# Tuning a nanobody against an Azospirillum DUF6916 domain-containing protein

Target, a DUF6916 domain-containing protein from Azospirillum: MTELRALSSALFGPHLNTVFTMVSEEGLEIAATLVACNEHPRNTMRGTLRTAFDLLLECPAEEVPHFNGASFTISHPAVGSFGPVYVERINPATPAGADKAVFQIIFN

Starting nanobody, numbered sequentially: QLQLVESGGGLVQAGGSMRLSCAASGTIGDYLVGWHRQAPGKQRELVAKIQRDKTKYDDSVKGRFTISRDNTKNTVYLQMNSLKVEDTAVYYCAALDNPTLRWGYWGQGTQVTVSS

Folding the sequences together gives this model.
Amino acid sequence: MTELRALSSALFGPHLNTVFTMVSEEGLEIAATLVACNEHPRNTMRGTLRTAFDLLLECPAEEVPHFNGASFTISHPAVGSFGPVYVERINPATPAGADKAVFQIIFN
Amino acid sequence: QLQLVESGGGLVQAGGSMRLSCAASGTIGDYLVGWHRQAPGKQRELVAKIQRDKTKYDDSVKGRFTISRDNTKNTVYLQMNSLKVEDTAVYYCAALDNPTLRWGYWGQGTQVTVSS
């Protein structure tokens, strides 16, 4: 299990458009596709080991129960496992994504 | 508000079979549903869960118990085969509470007693 503060945006960039598995504490599984990995240099806290970034993941909205946010352990064959991390469900960025569940994970 | 009612428990001899039913008052297809059991003096434990078409089992029941769902009846089943005395417990079905994703809906329980 990789320490959360050791994760960086560079680890995830090669895996855009691939599926990550998110598992909640009670065992709900969500298969979600990584669709964005965004760096936020201006939001990087002083003294941290990495540039702040976030991940956006999505899946069809019909495949998940409605929830606002929860902690998940996340895994991928090439990245390994990390977490638990707080995953927030957010509104899709475009009308074309209205049938999607979109998830954000923030790393500061 | 989702309501769950278990049925199908009773007395059965070791090696026998029994099927439990968990009837829901509403659409259950969006929920992770689990069968749990609590033996005398023990903590409640999850034995099987179902999410859409995915199932997962505790090692103690794997290969003997099968969880399934009939969405037309809003009902989740637990087929229990090759029953052992140690399967004796009160069995509860539960569903996740959306949006918290915790076991938030519970049935009243049904007793299963396996005699030697």

Every structure and binding outcome here comes from computation, not measurement.

## Trial 1: K49H/R102N

Is the K49H/R102N nanobody predicted to bind more tightly than the starting design?

Prediction: No, far more weakly. R102 forms a salt bridge with target E25, and K49 grazes target E26 and G27. The variant has no reliable pose, plausibly because it gives up positive charge beside an acidic loop. The start remains the incumbent.

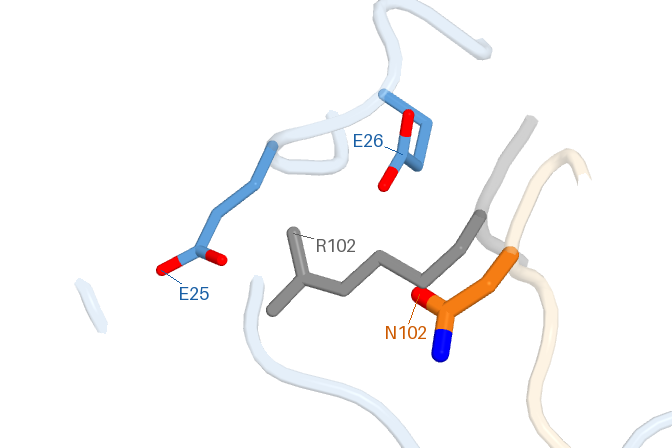
R102N beside target E25 and E26, with the old side chain gray, the new one orange and target residues blue. Here and below, any dashes link polar atoms that lie close in one sampled model; the text follows the consensus of the predictions, so the two can differ.

## Trial 2: K54M/L96N

What is the computed verdict on K54M/L96N: tighter, looser or the same?

Prediction: Much looser. K54 only brushes target E29, while L96 rests against target E26 and L28. The variant cannot be placed with confidence; polar asparagine may be a poor partner for the target's leucine.

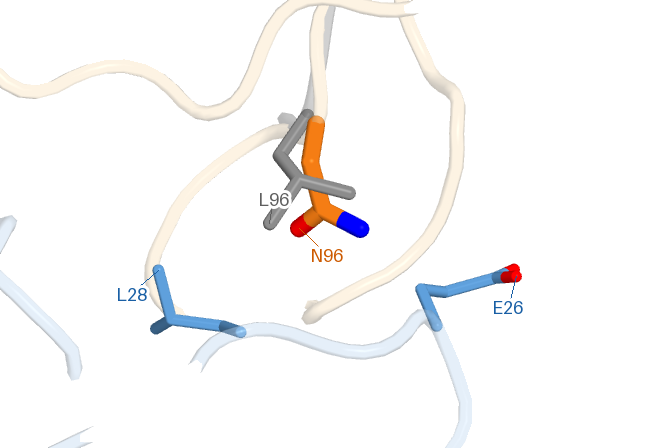
L96N laid onto the earlier pose, near target E26 and L28.

## Trial 3: Y31F/R102K

Does Y31F/R102K improve the modelled affinity?

Prediction: Yes, affinity improves, making this the incumbent. In CDR1, Y31 has no lasting contact, whereas F31 settles against target V64 and P65. K102 preserves the salt bridge to target E25. Binder L32 and K49 also gain contacts with target E26. Dropping the hydroxyl probably suits the nonpolar patch, though neither substitution is tested alone.

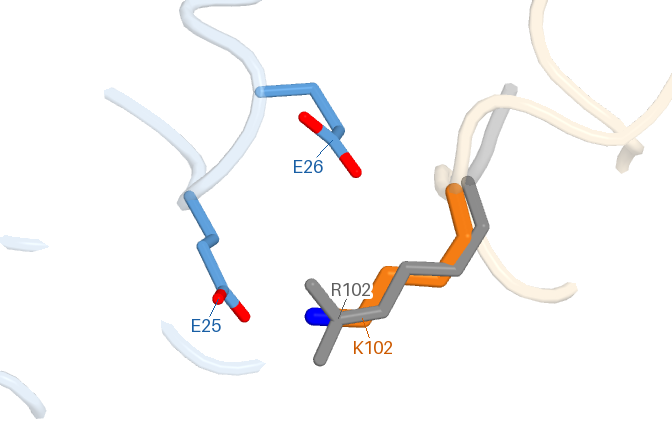
R102K beside target E25 and E26.

## Trial 4: K49Q/R52F

Is K49Q/R52F expected to bind more tightly than the incumbent?

Prediction: No, binding is far weaker. K49 hydrogen-bonds to the backbone of target E26, and R52 skims target E63. No dependable pose emerges, perhaps because two positive charges vanish opposite an acidic surface.

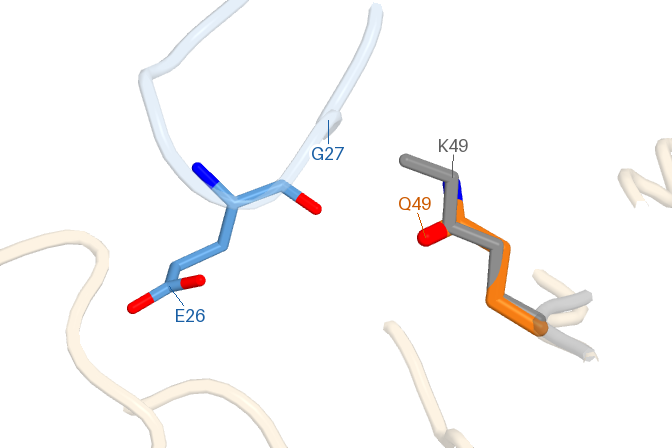
K49Q laid onto the earlier pose, near target E26 and G27.

## Trial 5: N98L/L101R/W103R

Is modelled binding tighter, looser or the same with N98L/L101R/W103R?

Prediction: Far looser. N98 makes only glancing contact, but L101 nestles among target L28, F67, A70 and F72, and W103 hydrogen-bonds to target E26. The variant's placement is uncertain. Even on an acidic target, arginine probably fits badly in that hydrophobic cluster.

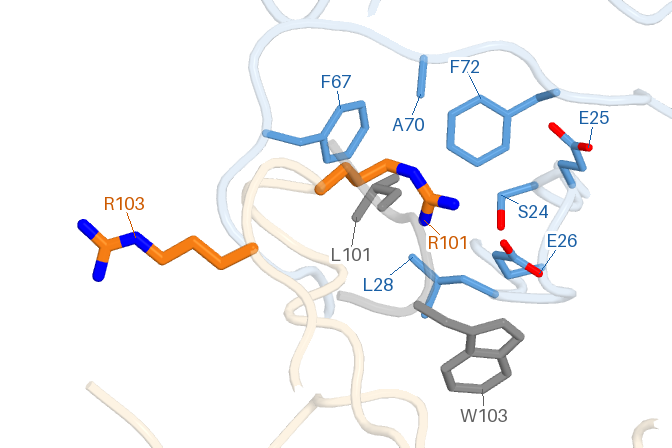
L101R/W103R laid onto the earlier pose, near target E26, L28, F67 and F72.

## Trial 6: F31W/Q51F/L96I

Does predicted affinity rise with F31W/Q51F/L96I?

Prediction: No, it drops sharply. Q51 hydrogen-bonds to the backbone of target E29, which a phenylalanine side chain cannot do. The other substitutions reshape side chains facing target V64 and P65 (F31) and E26 and L28 (L96). Without a trustworthy pose, any of the three could be responsible.

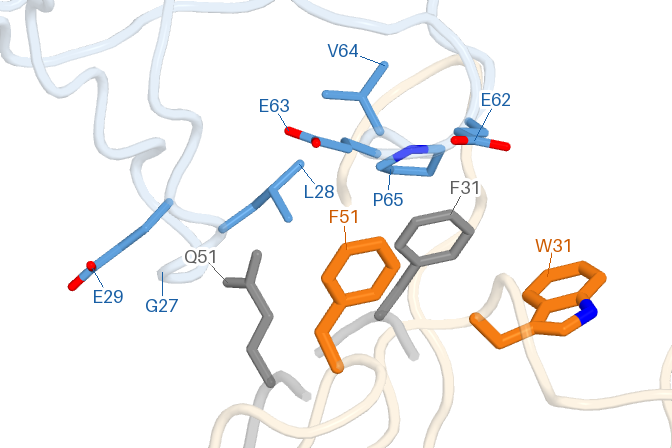
Q51F/F31W with target L28, E29, V64 and P65.

## Trial 7: L32M/K54R/P99S

Is L32M/K54R/P99S predicted to hold the target more tightly?

Prediction: Yes, and it becomes the incumbent. M32 keeps leucine's contacts with target G27 and L28, R54 retains a salt bridge to target E29, and S99 stays peripheral. Binder K49 moves its hydrogen bond from the backbone of target E26 to G27, while F31 loses its packing. These contacts do not readily explain the gain.

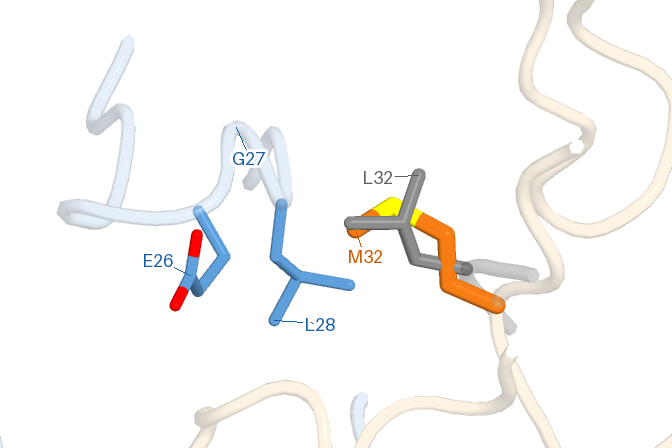
L32M beside target E26, G27 and L28.

## Trial 8: R52P/R54Y

How does computed binding fare with R52P/R54Y: tighter, looser or the same?

Prediction: Much looser. R52 hydrogen-bonds to the backbone of target E62 and leans on E63; proline keeps neither contact. Y54 trades the salt bridge with target E29 for a hydrogen bond and packing. Binder D53 now sits near target E63, so repulsion may compound the lost attraction.

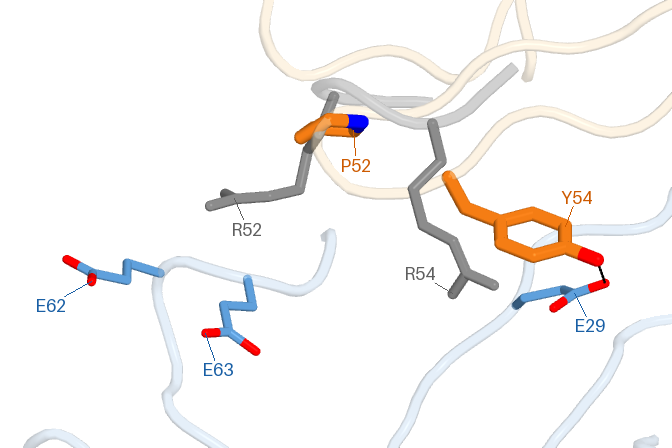
R54Y/R52P with target E29, E62 and E63.

## Trial 9: L96I/L101H

Does L96I/L101H improve the expected affinity?

Prediction: No, affinity falls steeply. Both leucines touch target L28, and L101 also reaches target P65, F67, A70 and F72. The variant finds no convincing pose. Histidine may be too polar for this cluster, and isoleucine's branching may fit poorly at 96.

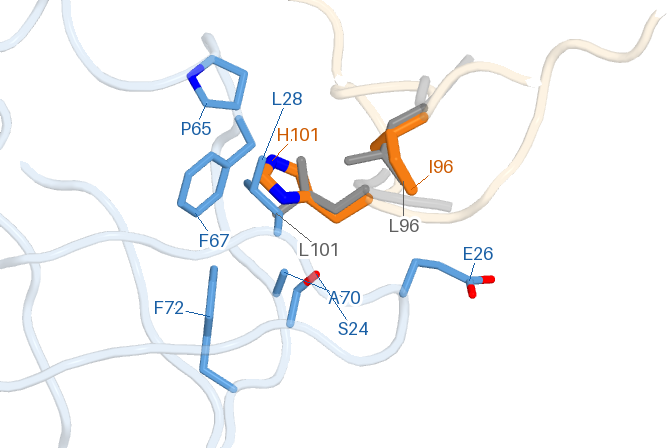
L101H/L96I laid onto the earlier pose, near target E26, L28, F67 and F72.

## Trial 10: N98H/K102H

Is N98H/K102H modelled as a tighter binder than the incumbent?

Prediction: No, binding is weaker. H98 lies against target P65 as asparagine does. H102 touches target E25 and hydrogen-bonds to E26, but the salt bridge is gone. A mostly neutral histidine seems an incomplete replacement for lysine.

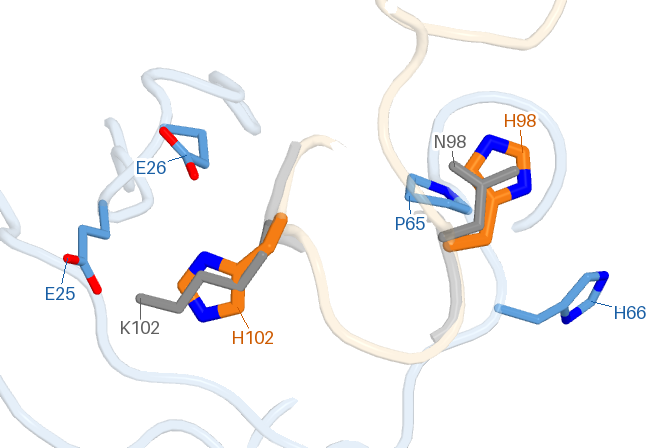
K102H/N98H with target E25, E26, P65 and H66.

## Trial 11: G29T/D30I

Does G29T/D30I leave predicted binding tighter, looser or the same?

Prediction: Tighter, giving a new incumbent. Neither binder position makes steady target contact before or after. However, neighbouring F31 now lies against target E63, V64 and P65, while binder K49 loses its bond to target G27. The benefit may be indirect, through a reshaped CDR1 or one less negative charge.

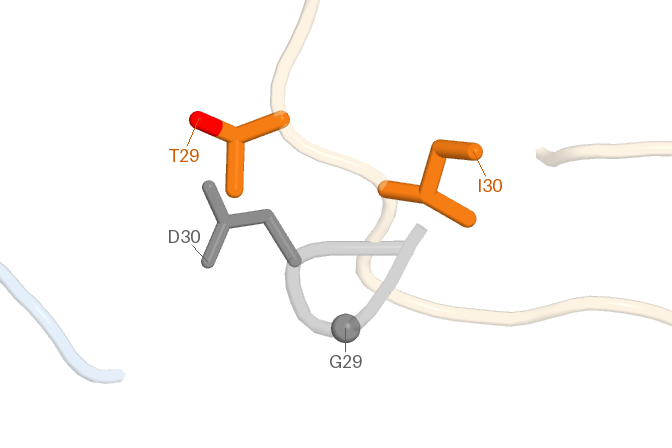
G29T/D30I with the old binder laid onto the new pose and no target residue close enough to draw.

## Trial 12: Q51I/L96P

Does Q51I/L96P raise the computed affinity?

Prediction: No, it drops heavily. Both original residues contact target L28, and Q51 bonds to the backbone of target E29. The variant has no reliable pose. Isoleucine lacks glutamine's hydrogen-bonding group, and proline may distort the base of CDR3.

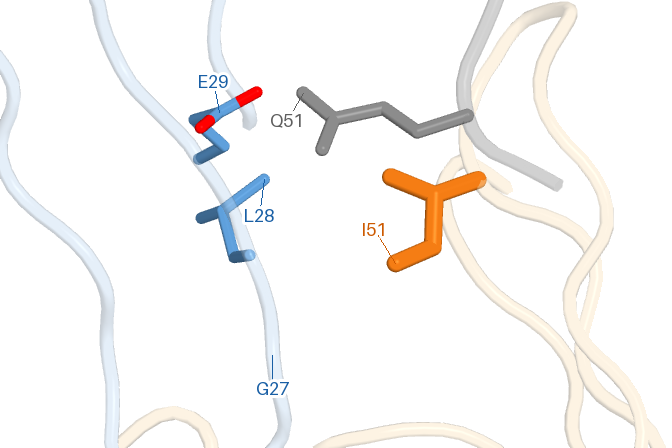
Q51I beside target G27, L28 and E29.

## Trial 13: F31Y/M32L

Is F31Y/M32L expected to bind more tightly?

Prediction: No, far more weakly. L32 touches the same target residues as methionine, but Y31 gives up the packing against target E63, V64 and P65. Binder R52 also loses a salt bridge to target E63, and L101 leaves target P65. The contacts point toward tyrosine's hydroxyl, without excluding a role for M32L.

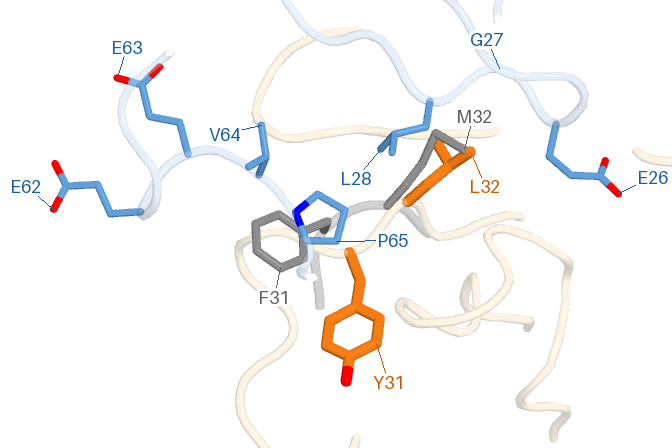
M32L/F31Y with target E26, L28, E63, V64 and P65.

## Trial 14: S99E/L101Y

What is the modelled verdict on S99E/L101Y: tighter, looser or the same?

Prediction: Far looser. S99 only grazes target H66 and F67, while L101 occupies the hydrophobic cluster. The variant cannot be confidently placed. Tyrosine may be too bulky there, and glutamate adds a charge this target probably repels.

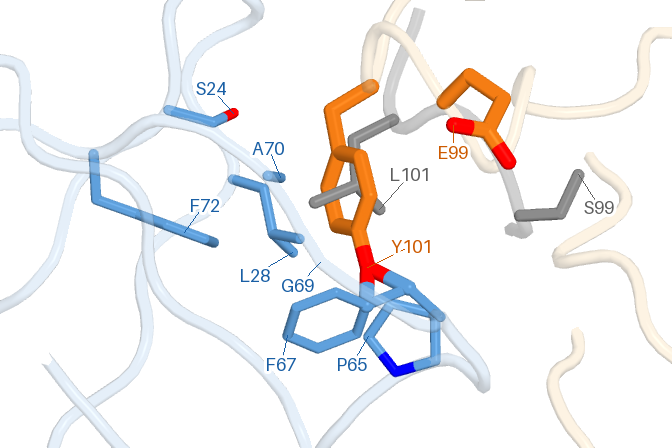
L101Y/S99E with target L28, P65, F67, A70 and F72.

## Trial 15: F31Y/K102N

Does F31Y/K102N improve the predicted affinity?

Prediction: No, it falls a long way. Y31 again lacks steady contact, and N102 merely brushes target E26. The salt bridges from binder K102 to target E25 and from binder R52 to target E63 both disappear, so either substitution could contribute.

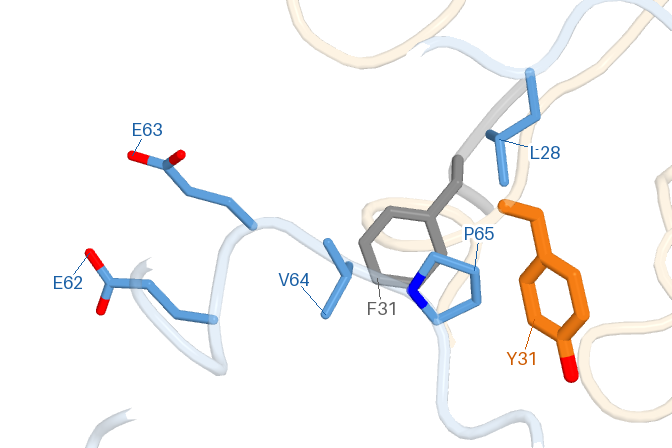
F31Y near target L28, E63, V64 and P65.

## Trial 16: N98Y/L101K

Is N98Y/L101K computed to bind more tightly than the incumbent?

Prediction: No, binding is much weaker. K101 abandons the hydrophobic cluster for a salt bridge with target E26, and Y98 extends its contacts from target P65 to include E26 and L28. The pose shifts, with binder I30 taking over much of F31's packing. The new contacts apparently cannot replace leucine's.

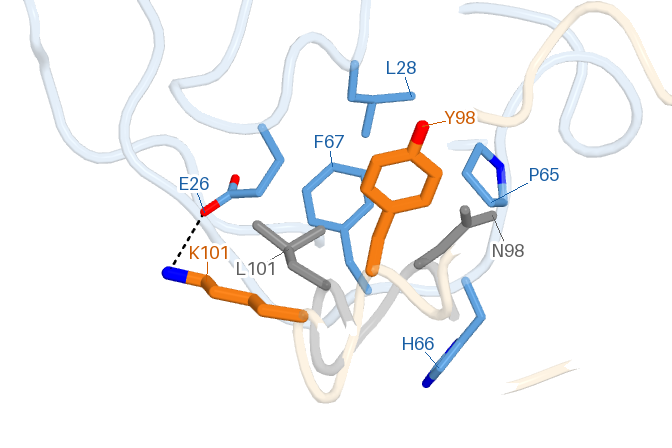
L101K/N98Y near target E26, L28, P65 and F67, with the old binder laid onto the new pose.

## Trial 17: S99T/W103N

With S99T/W103N, is expected binding tighter, looser or the same?

Prediction: Looser. T99 remains marginal beside target H66 and F67. N103 keeps a hydrogen bond to target E26 but lacks tryptophan's packing, and binder L96 loses that glutamate too. The ring's broad surface probably matters alongside the bond.

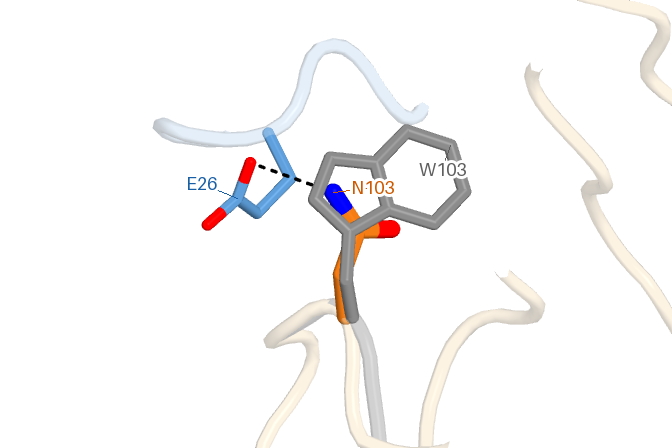
W103N beside target E26.

## What the predictions favor

The best design comes from trial 11, carries G29T/D30I/Y31F/L32M/K54R/P99S/R102K, and is predicted to bind far better than the start, with a confidently modelled interface.

Final nanobody: QLQLVESGGGLVQAGGSMRLSCAASGTITIFMVGWHRQAPGKQRELVAKIQRDRTKYDDSVKGRFTISRDNTKNTVYLQMNSLKVEDTAVYYCAALDNSTLKWGYWGQGTQVTVSS

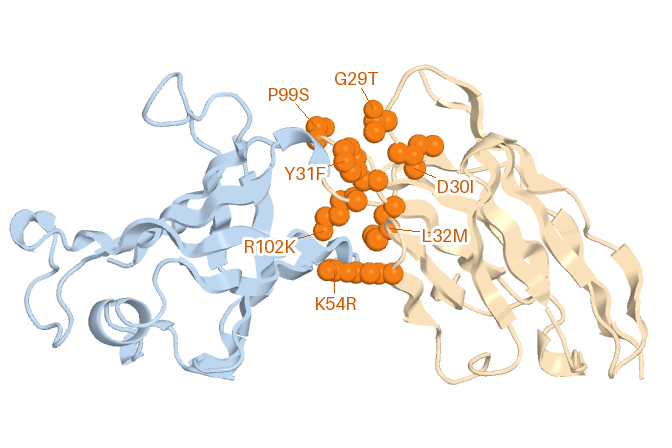
The final complex, with the target pale blue, the binder pale orange and side chains that differ from the start as orange spheres.

The predictions favor a nonpolar centre: binder L101 among target L28, P65, F67, A70 and F72, binder L96 and M32 against target L28, and binder F31 on target V64 and P65.

Around it, they favor positive side chains, with binder R52, R54 and K102 pairing with target E63, E29 and E25 respectively. Binder K49 and Q51 hydrogen-bond to the target backbone, and W103 offers target E26 both a hydrogen bond and a ring.

Every trial combines substitutions, so individual roles remain inferences. Still, the predictions argue against removing those positive charges, placing charged or aromatic residues at 101, giving position 31 a hydroxyl or a larger ring, and replacing Q51, L96 or W103.